# Mutating an antibody Fv against a bS18 acetyltransferase

The target was [ribosomal protein bS18]-alanine N-acetyltransferase from Neptunicella marina.

Target sequence: MSYANFLSCLSGKYFAFVAYQNEQLVGLYLAHQVLDELTLIEVGVAPEYRGKGYGKALMQHFEQQGVKRGAQQFWLEVRESNHIAIALYQSLDFSEIEIRKNYYPSENGHENAVVMSKFTF

Starting Fv (heavy chain H: and light chain L:, each numbered sequentially; unprefixed residues are the target's): VH: QVQLQESGPGLVKPSQTLSLSCTVSGGSVSSGDYLWSWIRQYPGKGLEWIGYIFNSERTYYNPSLKSRITISQHTSENQFSLKLNSVTVADTAVYYCARIEASPGGTGSFDIWGQGTMVTVSS VL: QSVLTQPPSASGSPGQSVTISCTGTSSDVGSYNYVSWYQHHPGKAPKLIISEDGYRASGVPDRFSGSKSGNTASLTVSGLQAEDEAEYYCSSENIDGEIVFGGGTKLTVL

This is the structural model for those sequences.
Amino acid sequence: MSYANFLSCLSGKYFAFVAYQNEQLVGLYLAHQVLDELTLIEVGVAPEYRGKGYGKALMQHFEQQGVKRGAQQFWLEVRESNHIAIALYQSLDFSEIEIRKNYYPSENGHENAVVMSKFTF
Amino acid sequence: QVQLQESGPGLVKPSQTLSLSCTVSGGSVSSGDYLWSWIRQYPGKGLEWIGYIFNSERTYYNPSLKSRITISQHTSENQFSLKLNSVTVADTAVYYCARIEASPGGTGSFDIWGQGTMVTVSS
Amino acid sequence: QSVLTQPPSASGSPGQSVTISCTGTSSDVGSYNYVSWYQHHPGKAPKLIISEDGYRASGVPDRFSGSKSGNTASLTVSGLQAEDEAEYYCSSENIDGEIVFGGGTKLTVL
Repeated sequence: MSYANFLSCLSGKYFAFVAYQNEQLVGLYLAHQVLDELTLIEVGVAPEYRGKGYGKALMQHFEQQGVKRGAQQFWLEVRESNHIAIALYQSLDFSEIEIRKNYYPSENGHENAVVMSKFTF
Repeated sequence: QVQLQESGPGLVKPSQTLSLSCTVSGGSVSSGDYLWSWIRQYPGKGLEWIGYIFNSERTYYNPSLKSRITISQHTSENQFSLKLNSVTVADTAVYYCARIEASPGGTGSFDIWGQGTMVTVSS
Repeated sequence: QSVLTQPPSASGSPGQSVTISCTGTSSDVGSYNYVSWYQHHPGKAPKLIISEDGYRASGVPDRFSGSKSGNTASLTVSGLQAEDEAEYYCSSENIDGEIVFGGGTKLTVL
């Protein structure tokens, strides 16, 4: 799986990578870095490529790129009900830090976010 | 290739604890890449999700069964297990183990299942 | 009773198409969750055939297709073959993070 850097130059604090297999889009992520803190803004696997471990690979690439860029703290937010995504992040040594109430829209109004982090020190 | 196989007693008496194991072959129960799950099918009826376990530490149970369920991983045997307390004839079903890949999309798709084991609760 | 509603049976002749429905509430089948479909031949392990409403699992023939509109997901099996005779189940992860299933549909190839 190959990765291409897609820079959005709106502030220069963002970076993004798109992953390809045989010239087909597999997935992408968008990251935001301030000093030594890196936040995962978006991550996704193209639907045709799910169930094949690419989600974990994208997260590993995100962390590797963050380390190259001096990140020591990694942050993300996820729906509280999304136990499957939380399991992935925990397998990569992210820990649940706090709950942000009513952060996401849902069919029943709003849903909480779980804030997760990982430290490299 | 990964395969899952259920094992346990086929007959359990009411009020006892049902204990089942699922053996993982061709892969590792402790890899951290999967949620390991139990599902059951009532005679002539649909399927019911029982719960799943991740990383030996995190369990998620069907709220309707939660007070009676324990799901555990057993890394040395490459297995995970189900205990269901205080069974009644209503717990008679085919019990399946299955897995879900941990992913950012969180899709809830069981990509590999065992063949199932019949458990009858009867006096 | 199953949380998702499927017809108990469906049938078709070889070469025809059959569509199986799976209906829930907006919390079970809607904009914030995905539907999966499983094929189950008696005596064998269930097999994932469709994930995320419409994406075929690896090795599944393209005559299987899935879709979702409103609170109803649909599995369509076109070009029916004898081996398609099986039980078919839908599932979703609802907005509370619970896995729910349909009651199953017995597909008969006439």

Every structure, and every gain, loss or lack of change described here, was computed rather than measured.

1. H:G105D + L:S26K outperformed the starting design in silico and became the running best. H:Gly105, in CDR-H3, had made no stable contact. The aspartate hydrogen-bonded to the backbone of Val45 and lay against Arg50, forming a salt bridge with it. In CDR-L1, H:Asp105's companion mutation placed L:Lys26 against Glu107, where the serine had also rested. The new CDR-H3 contacts seemed the likelier source of the gain, although a positive charge beside Glu107 may have helped too.

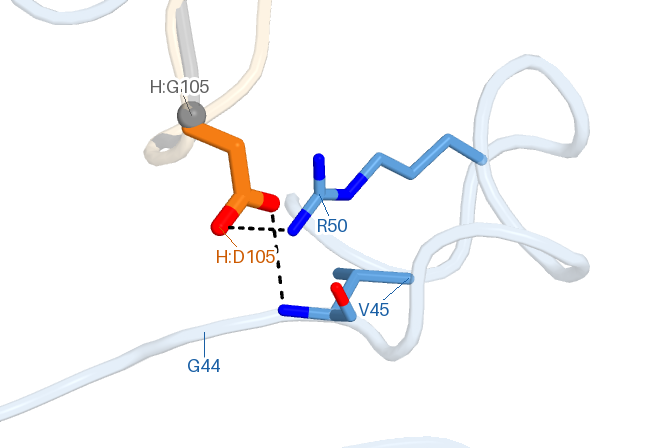
H:G105D beside target Gly44, Val45 and Arg50, with the old side chain in gray, the new one in orange and target residues in blue. The close-ups each come from a single predicted structure, whose polar contacts are dashed; some don't hold up in repeat predictions, and the text doesn't count them.

2. With H:E101D, predicted affinity decreased sharply, and the mutant was dropped. H:Glu101 in CDR-H3 had hydrogen-bonded to the backbone of Gly51, Lys52 and Gly53. Aspartate kept only its Gly51 contacts, and neighboring H:Ala102 lost touch with Ala87. Consecutive backbone NH groups in a glycine-rich loop can cradle a carboxylate. Since the charge was unchanged, the likely problem was reach: aspartate is one methylene shorter.

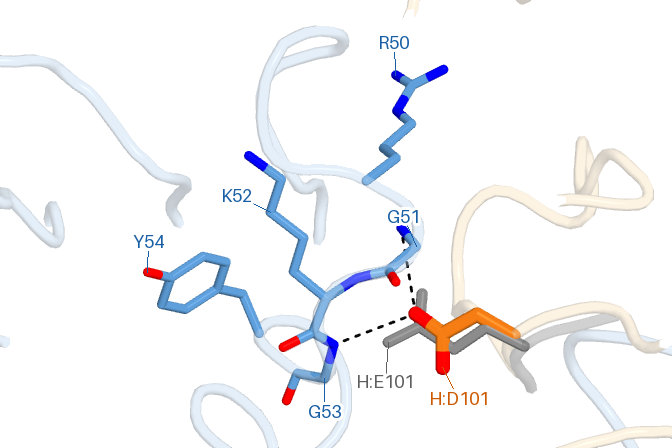
H:E101D beside the target stretch from Arg50 to Tyr54.

3. H:D105E + L:Y55R was computed to be strongly unfavorable and was set aside. H:Glu105 still hydrogen-bonded to the Val45 backbone and packed against Val45 and Arg50, but the salt bridge was gone. In CDR-L2, L:Tyr55 had rested on Pro47, whereas the arginine lay against Glu48. H:Phe54, H:Arg58 and L:Ile95 also lost contacts. A misplaced carboxylate, the loss of ring packing on proline, or both could have been responsible.

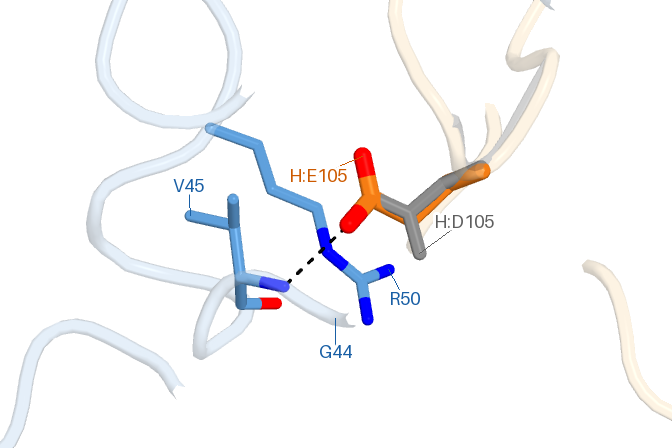
H:D105E with target Gly44, Val45 and Arg50.

4. H:A102I + H:G108M underperformed the running best by a wide margin in silico and was not kept. H:Ala102 had fitted against Ala87 and Leu88 on a target helix, while H:Gly108 had only grazed Ile84. The mutant could not be placed on the target with confidence, so its contacts were unknown. Crowding of CDR-H3 by either larger side chain was plausible, as was the loss of glycine's flexibility.

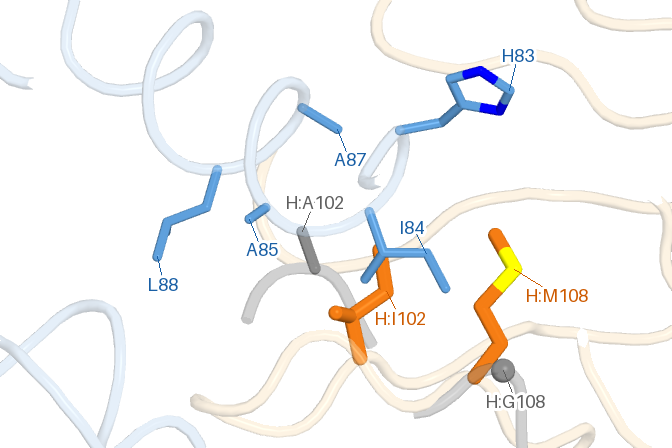
H:A102I + H:G108M, overlaid on the earlier design's pose, near target His83, Ile84, Ala85, Ala87 and Leu88.

5. H:Y60H was predicted to stabilize the complex and became the running best. Histidine packed against His83, as tyrosine had, and the differences appeared elsewhere in CDR-H2. H:Phe54 exchanged a contact with Ser91 for one with His83, and H:Asn55 gained hydrogen bonds to Gln90 and the Ala87 backbone. The smaller ring may have let the loop settle more favorably along the helix.

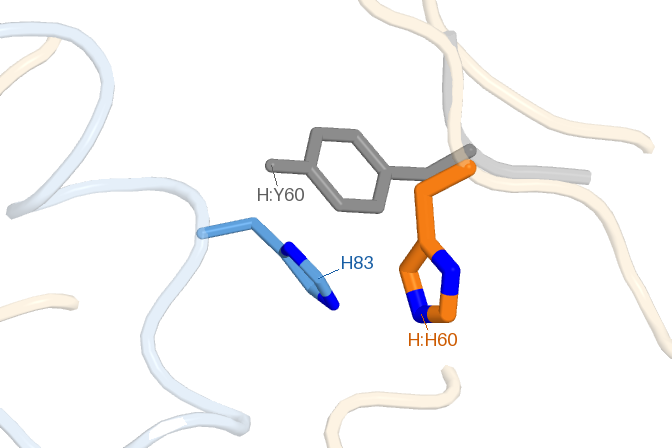
H:Y60H next to target His83.

6. Predicted affinity decreased with H:N55F + L:D96N, so the running best stood. Phenylalanine packed against Gln90 and Ser91 but could not make the two hydrogen bonds of H:Asn55. Position L:96, in CDR-L3, stayed peripheral, brushing Ser81 before and both Ser81 and His83 afterward. New hydrogen bonds from the H:Gly32 backbone to Ser91 and from H:His60 to His83 did not compensate. This suggested a preference for a polar group at H:55, though the light-chain mutation could not be ruled out.

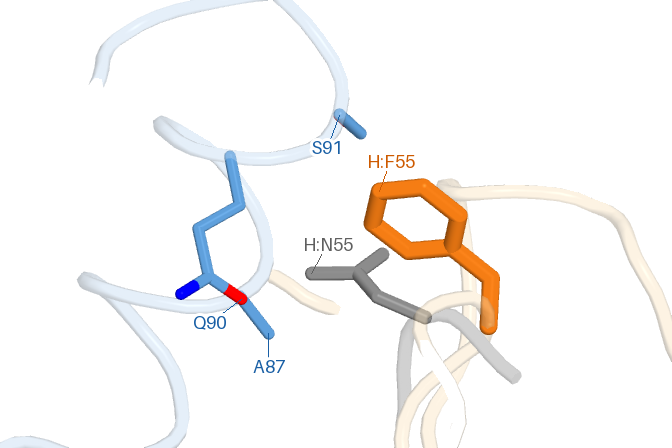
H:N55F with target Ala87, Gln90 and Ser91.

7. H:G106F + L:S27H + L:D96H was predicted to destabilize the complex substantially and was discarded. H:Gly106 had lightly touched Asn82 and Ile84, and the phenylalanine packed against Asn82. L:Ser27 had hydrogen-bonded to Asn108, whereas histidine only skimmed Glu107. L:His96 remained as marginal to Ser81 as the aspartate had been, and L:Tyr55 lost a contact with Glu48. These modest changes did not explain so large a decline, though replacing a CDR-H3 glycine may have strained the loop.

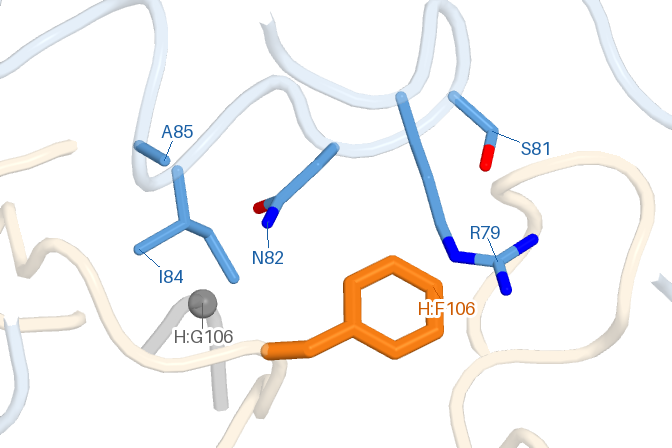
H:G106F among target Arg79, Ser81, Asn82, Ile84 and Ala85.

8. L:S31R underperformed in silico and was not carried forward. The backbone of L:Ser31, in CDR-L1, had hydrogen-bonded to Glu107. Despite its complementary charge, arginine made only glancing contact there and formed no salt bridge. Across the interface, H:Asn55 lost both hydrogen bonds and H:Phe54 shifted from His83 back to Ser91. The long side chain may have disturbed the seating of the whole Fv.

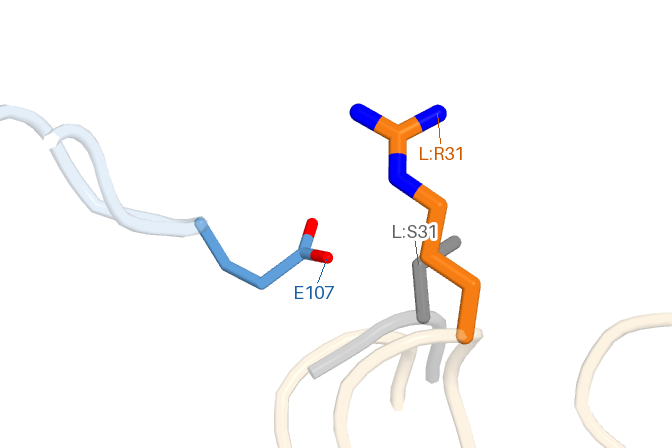
L:S31R beside target Glu107.

9. For H:H60K + H:T107S + L:I95K, predicted affinity fell steeply, leaving the running best unchanged. H:Lys60 found no lasting partner, and His83 lost its packing with H:Tyr52 and H:Phe54 as well. H:Ser107 kept threonine's faint contact with Ile84 but not that with Arg50. L:Ile95 in CDR-L3 had packed against Glu107 and Asn108, while the lysine merely brushed Ser81 and His83. H:Asn55 also lost its bond to Gln90. Small CDR-L1 gains at Glu107 and Arg79 were apparently outweighed by the packing lost at two separate patches.

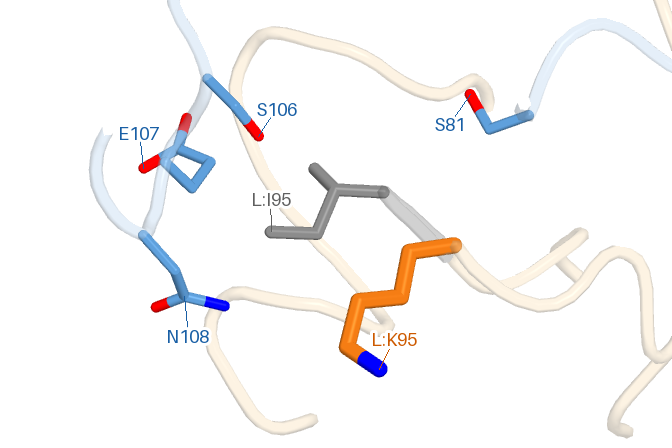
L:I95K with target Ser81, Ser106, Glu107 and Asn108.

10. H:S103Q + L:S27R + L:I95T was computed to be unfavorable and was dropped. H:Gln103 preserved the main-chain hydrogen bond to Ala85, which needs no particular side chain. L:Arg27 gave up serine's bond to Asn108 and made no stable contact in return. L:Thr95 still packed against Glu107 but no longer against Asn108. Reduced nonpolar bulk at L:95 was one possible cause, but the three effects could not be separated.

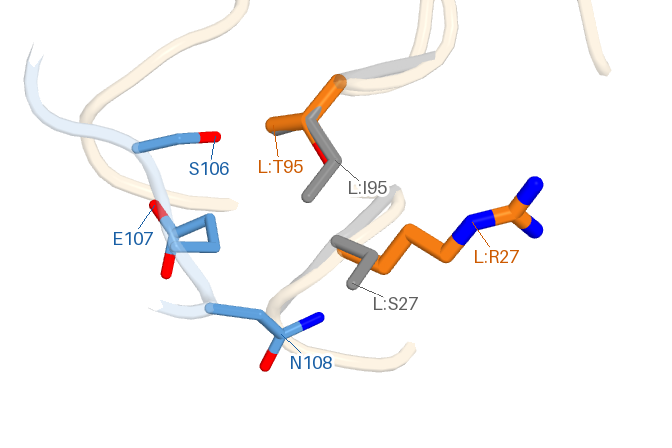
L:I95T + L:S27R near target Ser106, Glu107 and Asn108.

11. Predicted affinity increased with H:Y52F + H:R58K + L:E93Y, which became the running best. L:Glu93 in CDR-L3 had scarcely reached Ser81 and Ile84. Tyrosine packed against Ile84 and hydrogen-bonded to the backbone of Ser81 and His83, a good match for a ring with a polar tip. H:Phe52 retained the His83 packing without a hydroxyl, and H:His60 gained a hydrogen bond to His83. H:Lys58 only grazed Gln90, giving up arginine's salt bridge with Glu96, and L:Tyr55 lost contact with Glu48. The contacts pointed to L:Tyr93 as the main contributor, although it was not tested alone.

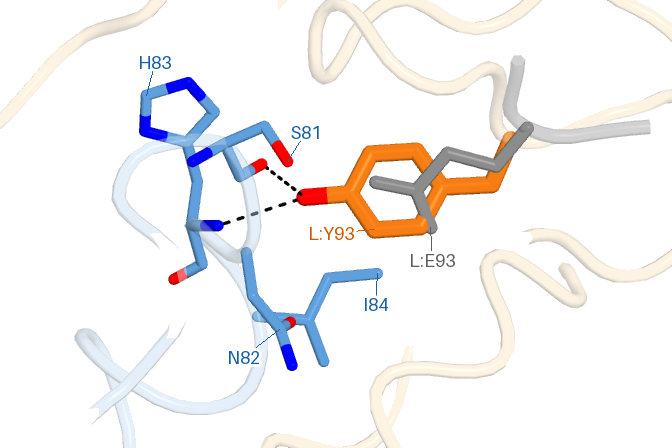
L:E93Y with target Ser81, Asn82, His83 and Ile84.

12. H:G32F + H:D33N + L:Y32S was computed to be highly unfavorable and was not retained. In CDR-H1, H:Phe32 packed against Ser91, which glycine had hardly touched, while H:Asn33 made a hydrogen bond to Lys56 in place of the salt bridge. L:Tyr32 had covered Pro105, Ser106 and Glu107, but serine barely reached Glu107. H:Ser103 lost its main-chain bond to Ala85, and H:Lys58 gained packing on Gln90. Losing a charge pair and a broad aromatic contact together probably outweighed the additions.

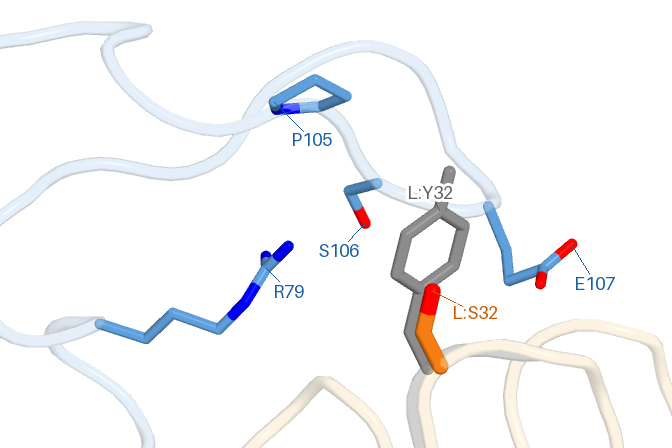
L:Y32S with target Arg79, Pro105, Ser106 and Glu107.

13. L:S27I was computed to be roughly neutral, so serine stayed. Isoleucine could not hydrogen-bond to Asn108 and only brushed Glu107. L:Ser31 lost its bond to Glu107, and L:Tyr32 lost Pro105 and Ser106. Meanwhile, H:Asp105 gained packing on Gly44 and Val45, and H:Lys58 on Gln90. These shifts may have offset one another. The L:Ser27 hydrogen bond thus appeared dispensable, making its loss a weak explanation for mutants 7 and 10.

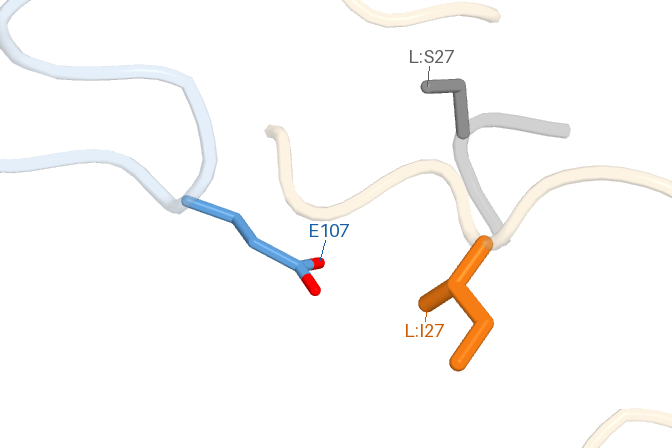
L:S27I near target Glu107, with the earlier binder overlaid on the new pose.

14. L:S31N left predicted affinity essentially unchanged and was not adopted. Asparagine kept the backbone hydrogen bond to Glu107 and added nothing new. Together with mutant 8, this suggested that the position accepted small polar side chains more readily than a long, charged one.

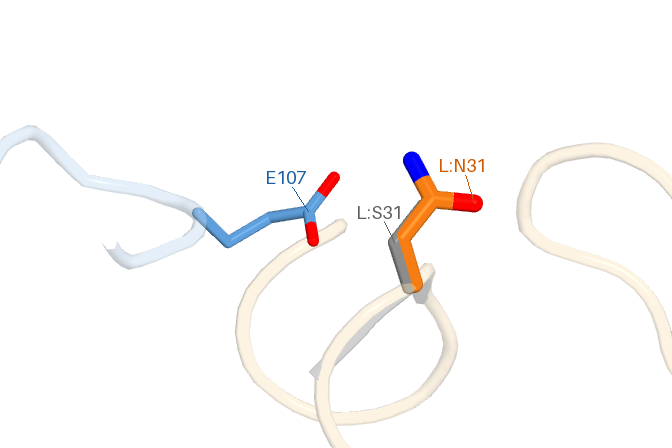
L:S31N beside target Glu107.

The best design overall was mutant 11, carrying H:Y52F + H:R58K + H:Y60H + H:G105D + L:S26K + L:E93Y. It far outperformed the starting design in silico, and its interface was modelled with confidence.

Final sequence: VH: QVQLQESGPGLVKPSQTLSLSCTVSGGSVSSGDYLWSWIRQYPGKGLEWIGFIFNSEKTHYNPSLKSRITISQHTSENQFSLKLNSVTVADTAVYYCARIEASPDGTGSFDIWGQGTMVTVSS VL: QSVLTQPPSASGSPGQSVTISCTGTKSDVGSYNYVSWYQHHPGKAPKLIISEDGYRASGVPDRFSGSKSGNTASLTVSGLQAEDEAEYYCSSYNIDGEIVFGGGTKLTVL

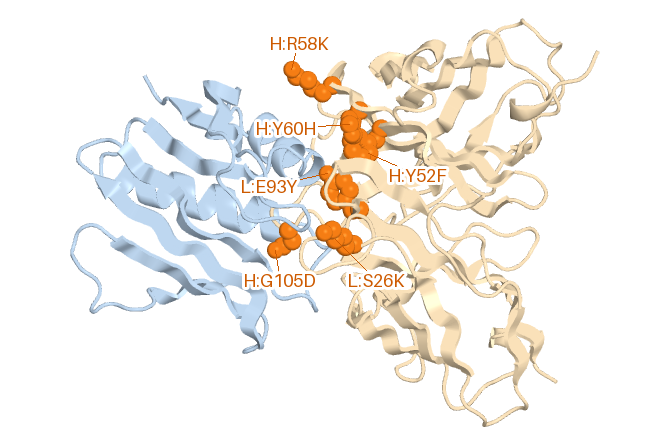
The final complex, with the target in pale blue, the binder in pale orange and side chains that differ from the start as orange spheres.

The predictions favored a binder anchored by precisely placed CDR-H3 carboxylates. The clearest case was glutamate at H:101, long enough to engage the Gly51–Gly53 backbone. Aspartate at H:105 paired with Arg50 and the Val45 backbone, while H:Asp33 and L:Glu52 formed further salt bridges with Lys56 and Arg50.

Along the His83–Ser91 helix, the favored designs had histidine at H:60, an aromatic ring at H:52, hydrogen-bonding asparagine at H:55, compact alanine at H:102 and tyrosine at L:93. Against the Pro105–Asn108 loop, they kept aromatic L:Tyr32, nonpolar L:Ile95 and a small polar residue at L:31.

The predictions argued against shortening H:Glu101 and against assuming that a positive charge near Glu107 would find a partner. On weaker evidence from combined mutations, they also disfavored lengthening H:Asp105, adding bulk at H:102, H:106 or H:108, and giving up the packing of L:Tyr32, L:Tyr55 or L:Ile95.